# Redesigning a nanobody against a kinesin light chain

The target was a kinesin light chain from Adineta, possibly just one domain of it.

Target sequence: MGDYSRALSSYEQALHIQQASLPSNHPDVASSYNNIGSVYRNMGDYSRALSSHEQALHIQQASLPSNHPDVASSYNNIGNVYSDMGDYPNACLFYECALEIGQQVLPSTHSHLQLYKRKVEETQTYYHYTWFS

Starting nanobody, numbered sequentially rather than by an antibody scheme: QVQLVESGGGLVQPGGSLRLSCAASGFDFMFYAMNWYRQVPGQGLEWVTSISLAGRTKYADSVKGRFTVSRDNPKSTVSLQMNSLKPEDTGVYYCMAKRITRGPEEHWGQGTQVTVSS

All structures and binding outcomes here are computed predictions, and none was measured in an assay.

## CDR1 and CDR2

The first trial, I51V, made for a binder predicted to be about as good as the starting design, which remained the reference. The binder's I51, in CDR2, only grazed W131 in the target's C-terminal tail, and valine did the same. Elsewhere, the binder's K98 picked up a hydrogen bond to the backbone of target S133, while its A33 slipped off W131. Removing a methylene from so peripheral a residue probably mattered little to the interface.

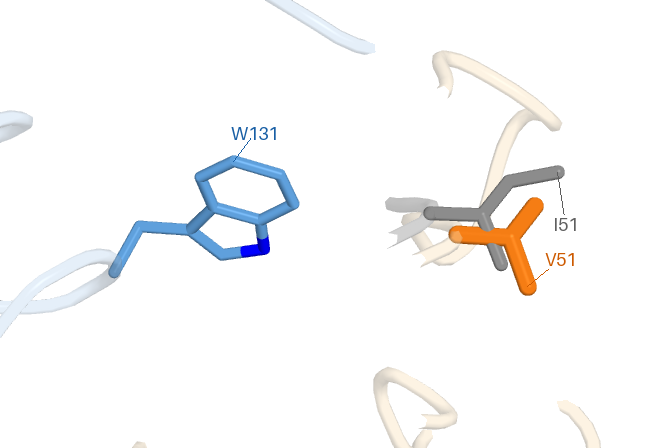
I51V near target W131, with the old side chain in gray, the new one in orange and the target's residues in blue. Here and below, any dashes link polar atoms that lie close in one sampled model; the text counts only contacts that most of the models share.

With F31L + I51T, the predicted interaction lost a great deal of strength against the reference. The binder's F31, in CDR1, had lain against E54, L57 and H58 on a target helix, whereas I51 was marginal. The variant could not be placed reliably on the target, so there were no new contacts to read. Losing an aromatic ring at the interface and putting a polar group at a hydrophobic position were both plausible causes, and this trial could not separate them.

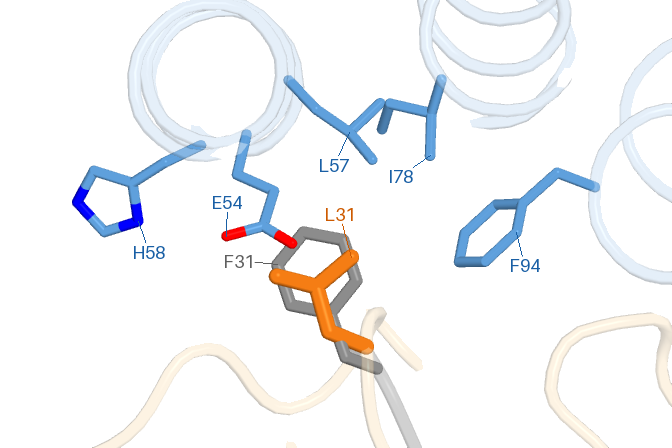
F31L beside target E54, L57, H58, I78 and F94.

Modelled engagement of the target by the D28Y + S52R variant waned sharply, and the reference stood. The binder's D28, in CDR1, had hydrogen-bonded to target H58, and its small S52, in CDR2, had sat against target W131. No trustworthy binding mode emerged once both were enlarged. Tyrosine might have spoiled a short polar contact, or arginine might have crowded the tryptophan, but neither could be blamed individually.

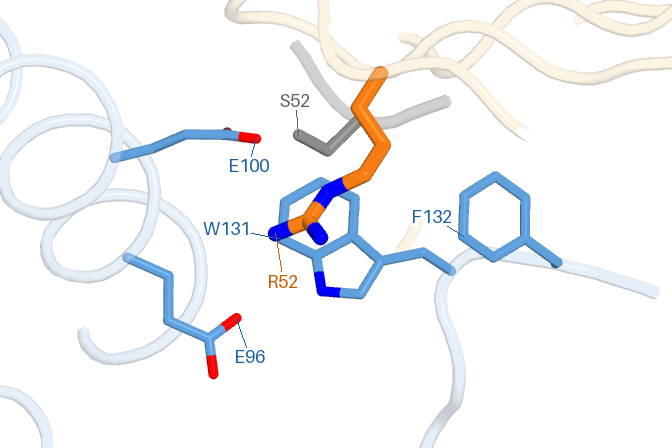
S52R among target E96, E100, W131 and F132.

## CDR3 and the contacts with the target's tail

R102S brought no predicted gain or loss, and was not kept. The binder's R102, in CDR3, had rested against target E54 and formed a salt bridge with it, while serine made no lasting contact. In the variant, however, the binder's R99 took over the bridge to E54, and its T101 lost touch with target Y82. The loop seemed to have a spare arginine for this glutamate, which could explain why losing a salt bridge cost so little.

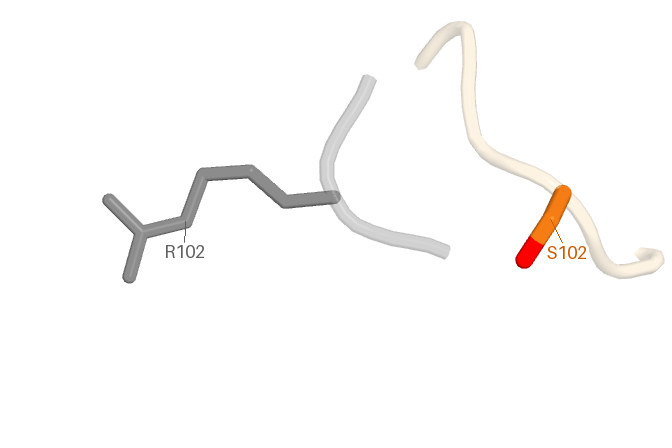
R102S, with the old binder laid onto the new pose and no target residue close enough to be drawn.

N35R + K58H made for an essentially unchanged binder in the prediction, so the reference stayed. The binder's N35, in CDR1, had only brushed target W131 and F132, and the longer arginine reached the backbone of W131 to make a hydrogen bond. In CDR2, histidine lay against F132 as K58 had, but the binder's S50 lost its contact with that ring. The gain and loss may have cancelled, although the two changes were not assessed separately.

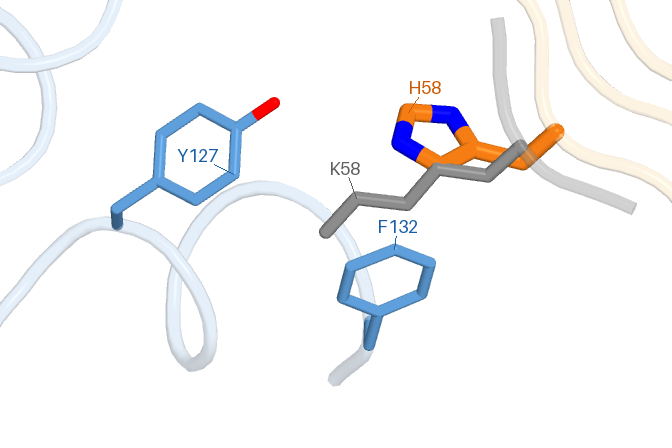
K58H next to target Y127 and F132.

The interaction made by the I100T variant was predicted to gain strength, and it became the new reference. The binder's I100, in CDR3, had made hydrophobic contacts with target L93 and W131. Threonine gave these up and hydrogen-bonded to target N90 through both its side chain and its backbone. The binder's A54 also came into contact with target Y75. Threonine keeps isoleucine's beta branch but offers a hydroxyl, a good partner for an asparagine amide, and that pairing was apparently worth more than the lost packing.

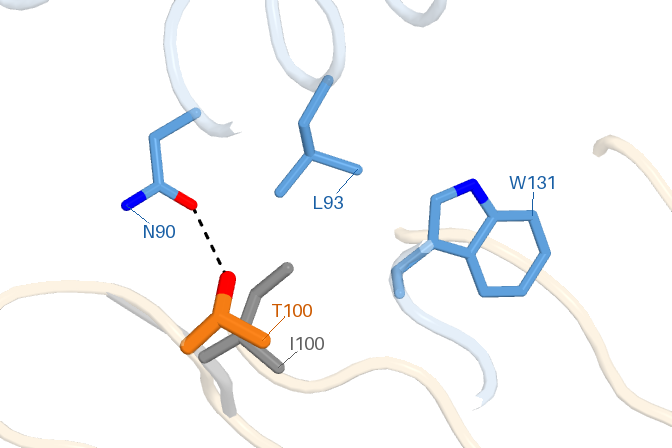
I100T with target N90, L93 and W131.

## The target's helical face

Predicted engagement fell steeply with F31L + S50T, and the I100T design remained the reference. In that design the binder's F31 touched target F94 as well as E54, L57 and H58, while its S50, in CDR2, lay against target F132. The variant had no dependable placement. An extra methyl at position 50 could have crowded the tail, but suspicion fell more on F31L, which had now appeared in two pairs with the same outcome.

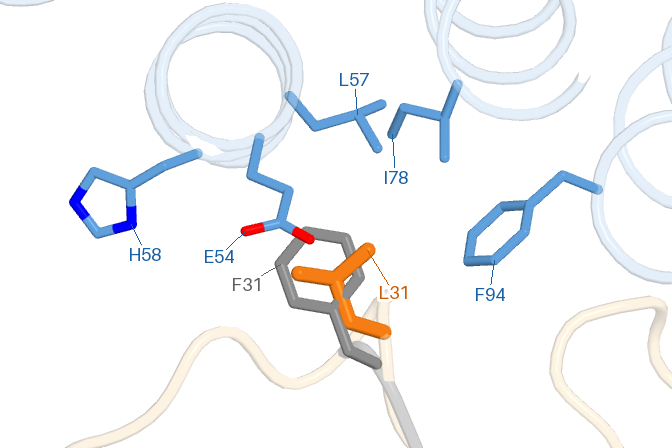
F31L alongside target E54, L57, H58, I78 and F94.

M30Y + S50G was predicted to bind far worse and was dropped. The binder's M30, in CDR1, had stretched across target L57, H58 and Q61, and S50 had supported target F132. The model could not settle on a complex for this variant. A rigid tyrosine may follow a helix surface less well than a flexible methionine, and glycine both removes a side chain and loosens the backbone. Either change could have been responsible.

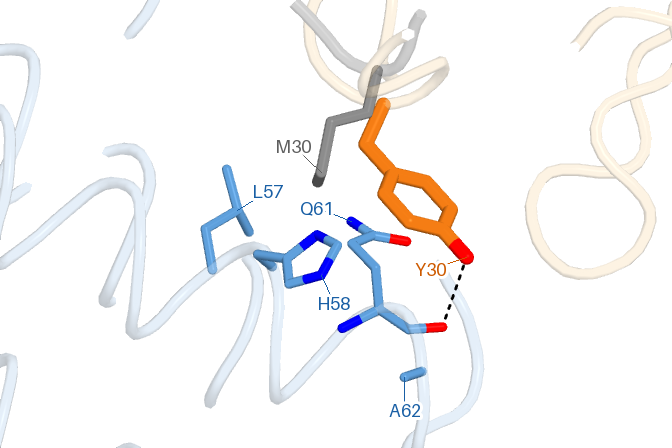
M30Y near target L57, H58, Q61 and A62.

F31L on its own made for a much worse predicted binder than the reference. With the binder's ring gone from its place against target E54, L57, H58 and F94, the docking again became uncertain. Leucine is hydrophobic too, so the site probably needed phenylalanine's size and flat shape to span the two target helices. This change was enough to account for both earlier pairs that contained it, which left I51T and S50T unjudged.

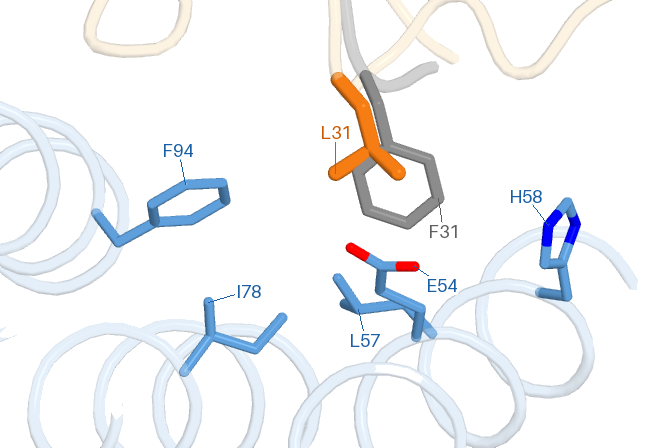
F31L, as a single change, with target E54, L57, H58, I78 and F94.

The modelled interaction of the F31Q variant also lost much of the reference's strength. Glutamine might in principle have hydrogen-bonded to target E54 or H58, but no credible complex appeared, and it would be a poor partner for target L57 and F94. With both an aliphatic and a polar replacement faring badly, the aromatic ring looked like the important feature at binder position 31.

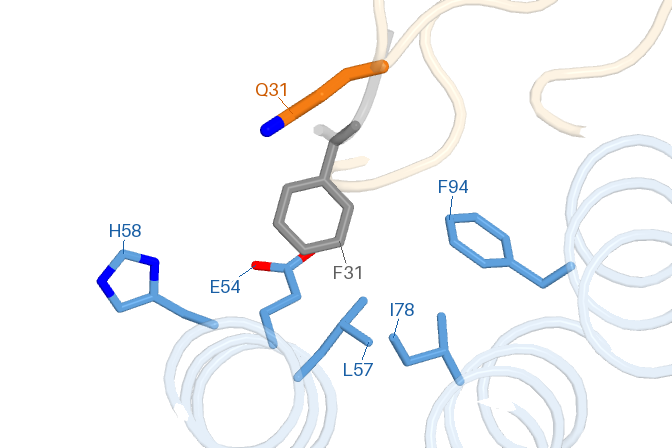
F31Q facing target E54, L57, H58, I78 and F94.

Computed engagement by the L53R variant weakened greatly, and the change was discarded. The binder's L53, in CDR2, had leaned on target F94, the same ring that its F31 touched. With arginine, the binding mode could not be established. The likely difficulty was putting a long, charged side chain into a largely nonpolar patch, where it would shed water with little in return.

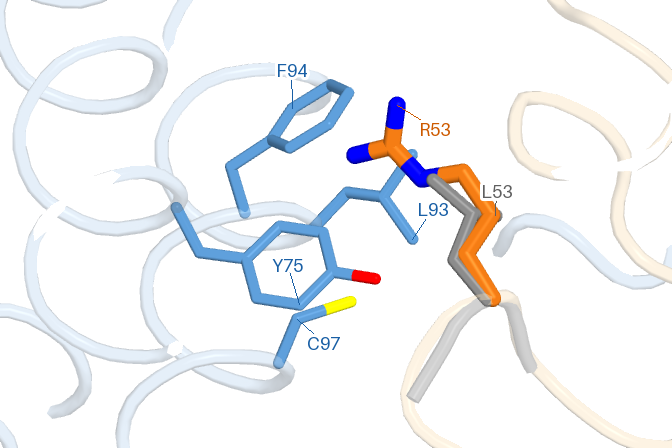
L53R, with the variant laid onto the earlier design's pose, near target Y75, L93, F94 and C97.

D28Q + K58W was set aside as a far weaker predicted binder. It altered the binder's hydrogen bond from D28 to target H58 and its contact from K58 to target F132, and gave no reliable structure for the complex. Glutamine is longer than aspartate and uncharged, and tryptophan may have been too bulky beside the aromatic tail. The damage could not be assigned to one or the other.

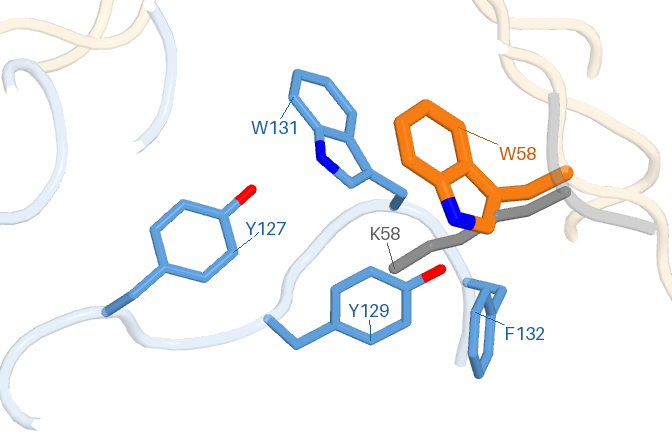
K58W among target Y127, Y129, W131 and F132.

D28E made for a far worse binder in the prediction, and the reference was again unchanged. Glutamate kept the charge of the binder's D28 and added only a methylene, yet the hydrogen bond to target H58 gave way to an ill-defined complex. Every replacement tried here had been longer than aspartate, which suggested that reach and geometry mattered. Aspartate might also have helped shape CDR1, since that hydrogen bond alone hardly explained so large an effect.

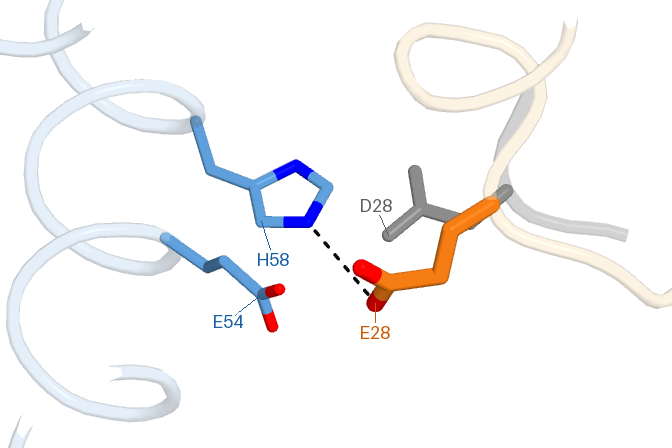
D28E beside target E54 and H58.

## CDR2 and CDR3 across the tail and helices

The K58V + M96K variant was predicted to interact more strongly than the reference and replaced it, carrying I100T along. Where the binder's K58 had touched only target F132, valine touched both W131 and F132. At the base of CDR3, M96 had made no persistent contact, whereas lysine hydrogen-bonded to the backbone of target S133. A compact hydrophobic group suits aromatic rings, and a long side chain ending in an amine can reach a backbone oxygen. Both may have helped, but the gain belonged to the pair.

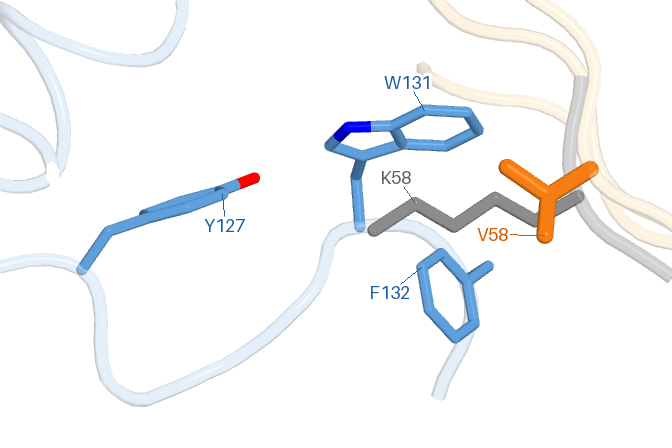
K58V with target Y127, W131 and F132.

Modelled engagement dropped sharply with A54K, which was not carried forward. In the new reference, the binder's A54, in CDR2, was tucked against target Y75, C97, E100 and I101. The nearby glutamate might have seemed an inviting partner for lysine, but the variant found no convincing position on the target. Most likely a methyl group already filled the space, leaving lysine no room to form a salt bridge.

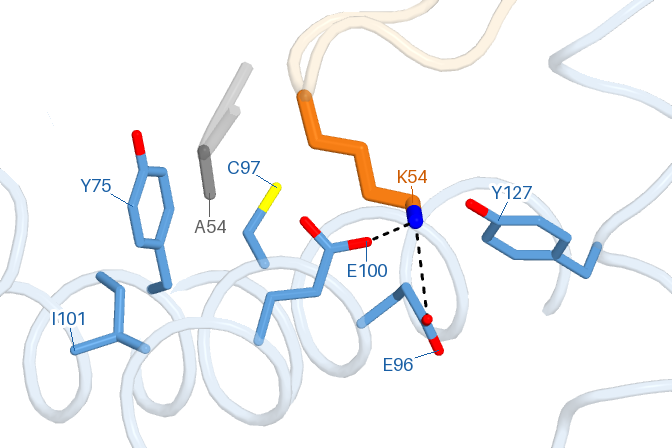
A54K among target Y75, E96, C97, E100, I101 and Y127.

T101M was predicted to bind worse and was also dropped. The binder's T101, in CDR3, had rested against target Y82 and N90. Methionine kept Y82 and extended to target E54 and F94, but lost N90. Reaching more of the surface was not enough, perhaps because methionine had no good hydrogen-bonding group to offer the glutamate and the tyrosine hydroxyl.

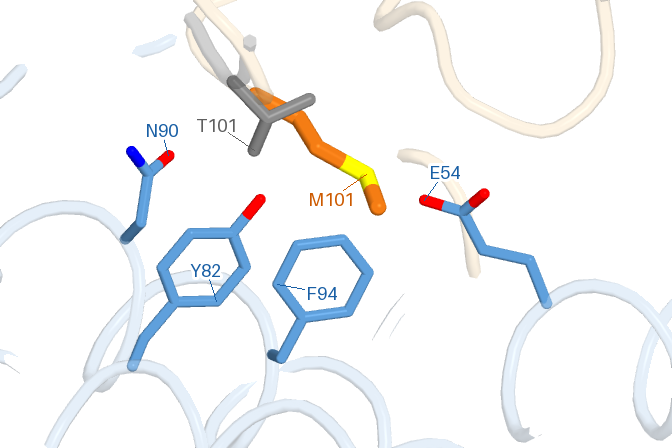
T101M with target E54, Y82, N90 and F94.

T101H made for a better predicted binder and became the reference. Threonine had touched only target Y82 and N90, while histidine, like methionine, lay against E54, Y82 and F94. It also hydrogen-bonded to E54 and Y82, and held N90 through its backbone. Next door, the binder's R102 gained contact with target L50, a hydrogen bond to S51 and a backbone hydrogen bond to Y82, although its F31 lost touch with target H58. The comparison with methionine suggested that this site rewarded a side chain that could both fill the space and satisfy the polar groups around it.

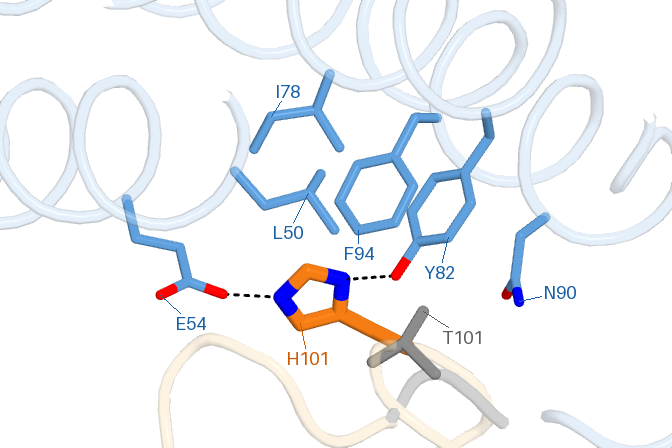
T101H among target L50, E54, I78, Y82, N90 and F94.

## The interface as a whole

The best design carried K58V + M96K + I100T + T101H. It was predicted to bind far better than the starting nanobody, with a confidently modelled interface.

Final sequence: QVQLVESGGGLVQPGGSLRLSCAASGFDFMFYAMNWYRQVPGQGLEWVTSISLAGRTVYADSVKGRFTVSRDNPKSTVSLQMNSLKPEDTGVYYCKAKRTHRGPEEHWGQGTQVTVSS

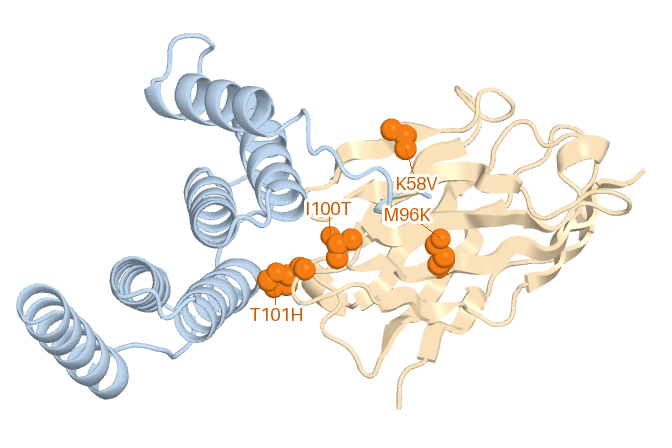
The whole final complex, with the target in pale blue, the binder in pale orange and the side chains that differ from the start as orange spheres.

On the target's helices, the predictions favored a close fit from CDR1 and CDR2. That meant an aromatic ring at binder position 31 against target E54, L57 and F94, a short aspartate at 28 for target H58, a hydrophobic leucine at 53 against target F94 and C97, and a small alanine at 54 beside target Y75, C97 and E100.

Around target E54, Y82 and N90, they favored hydrogen-bonding side chains in CDR3, namely threonine at binder position 100 and histidine at 101, with an arginine nearby to pair with E54. At the target's tail, they favored hydrophobic cover for W131 and F132, supplied in part by the binder's W47 and V58, and a lysine at 96 reaching the backbone of target S133, though V58 and K96 were only assessed together.

The changes they disfavored were replacing the binder's F31 with leucine or glutamine, lengthening D28 even with its charge intact, putting long cationic side chains at 53 or 54, and filling the space at 101 with a nonpolar methionine.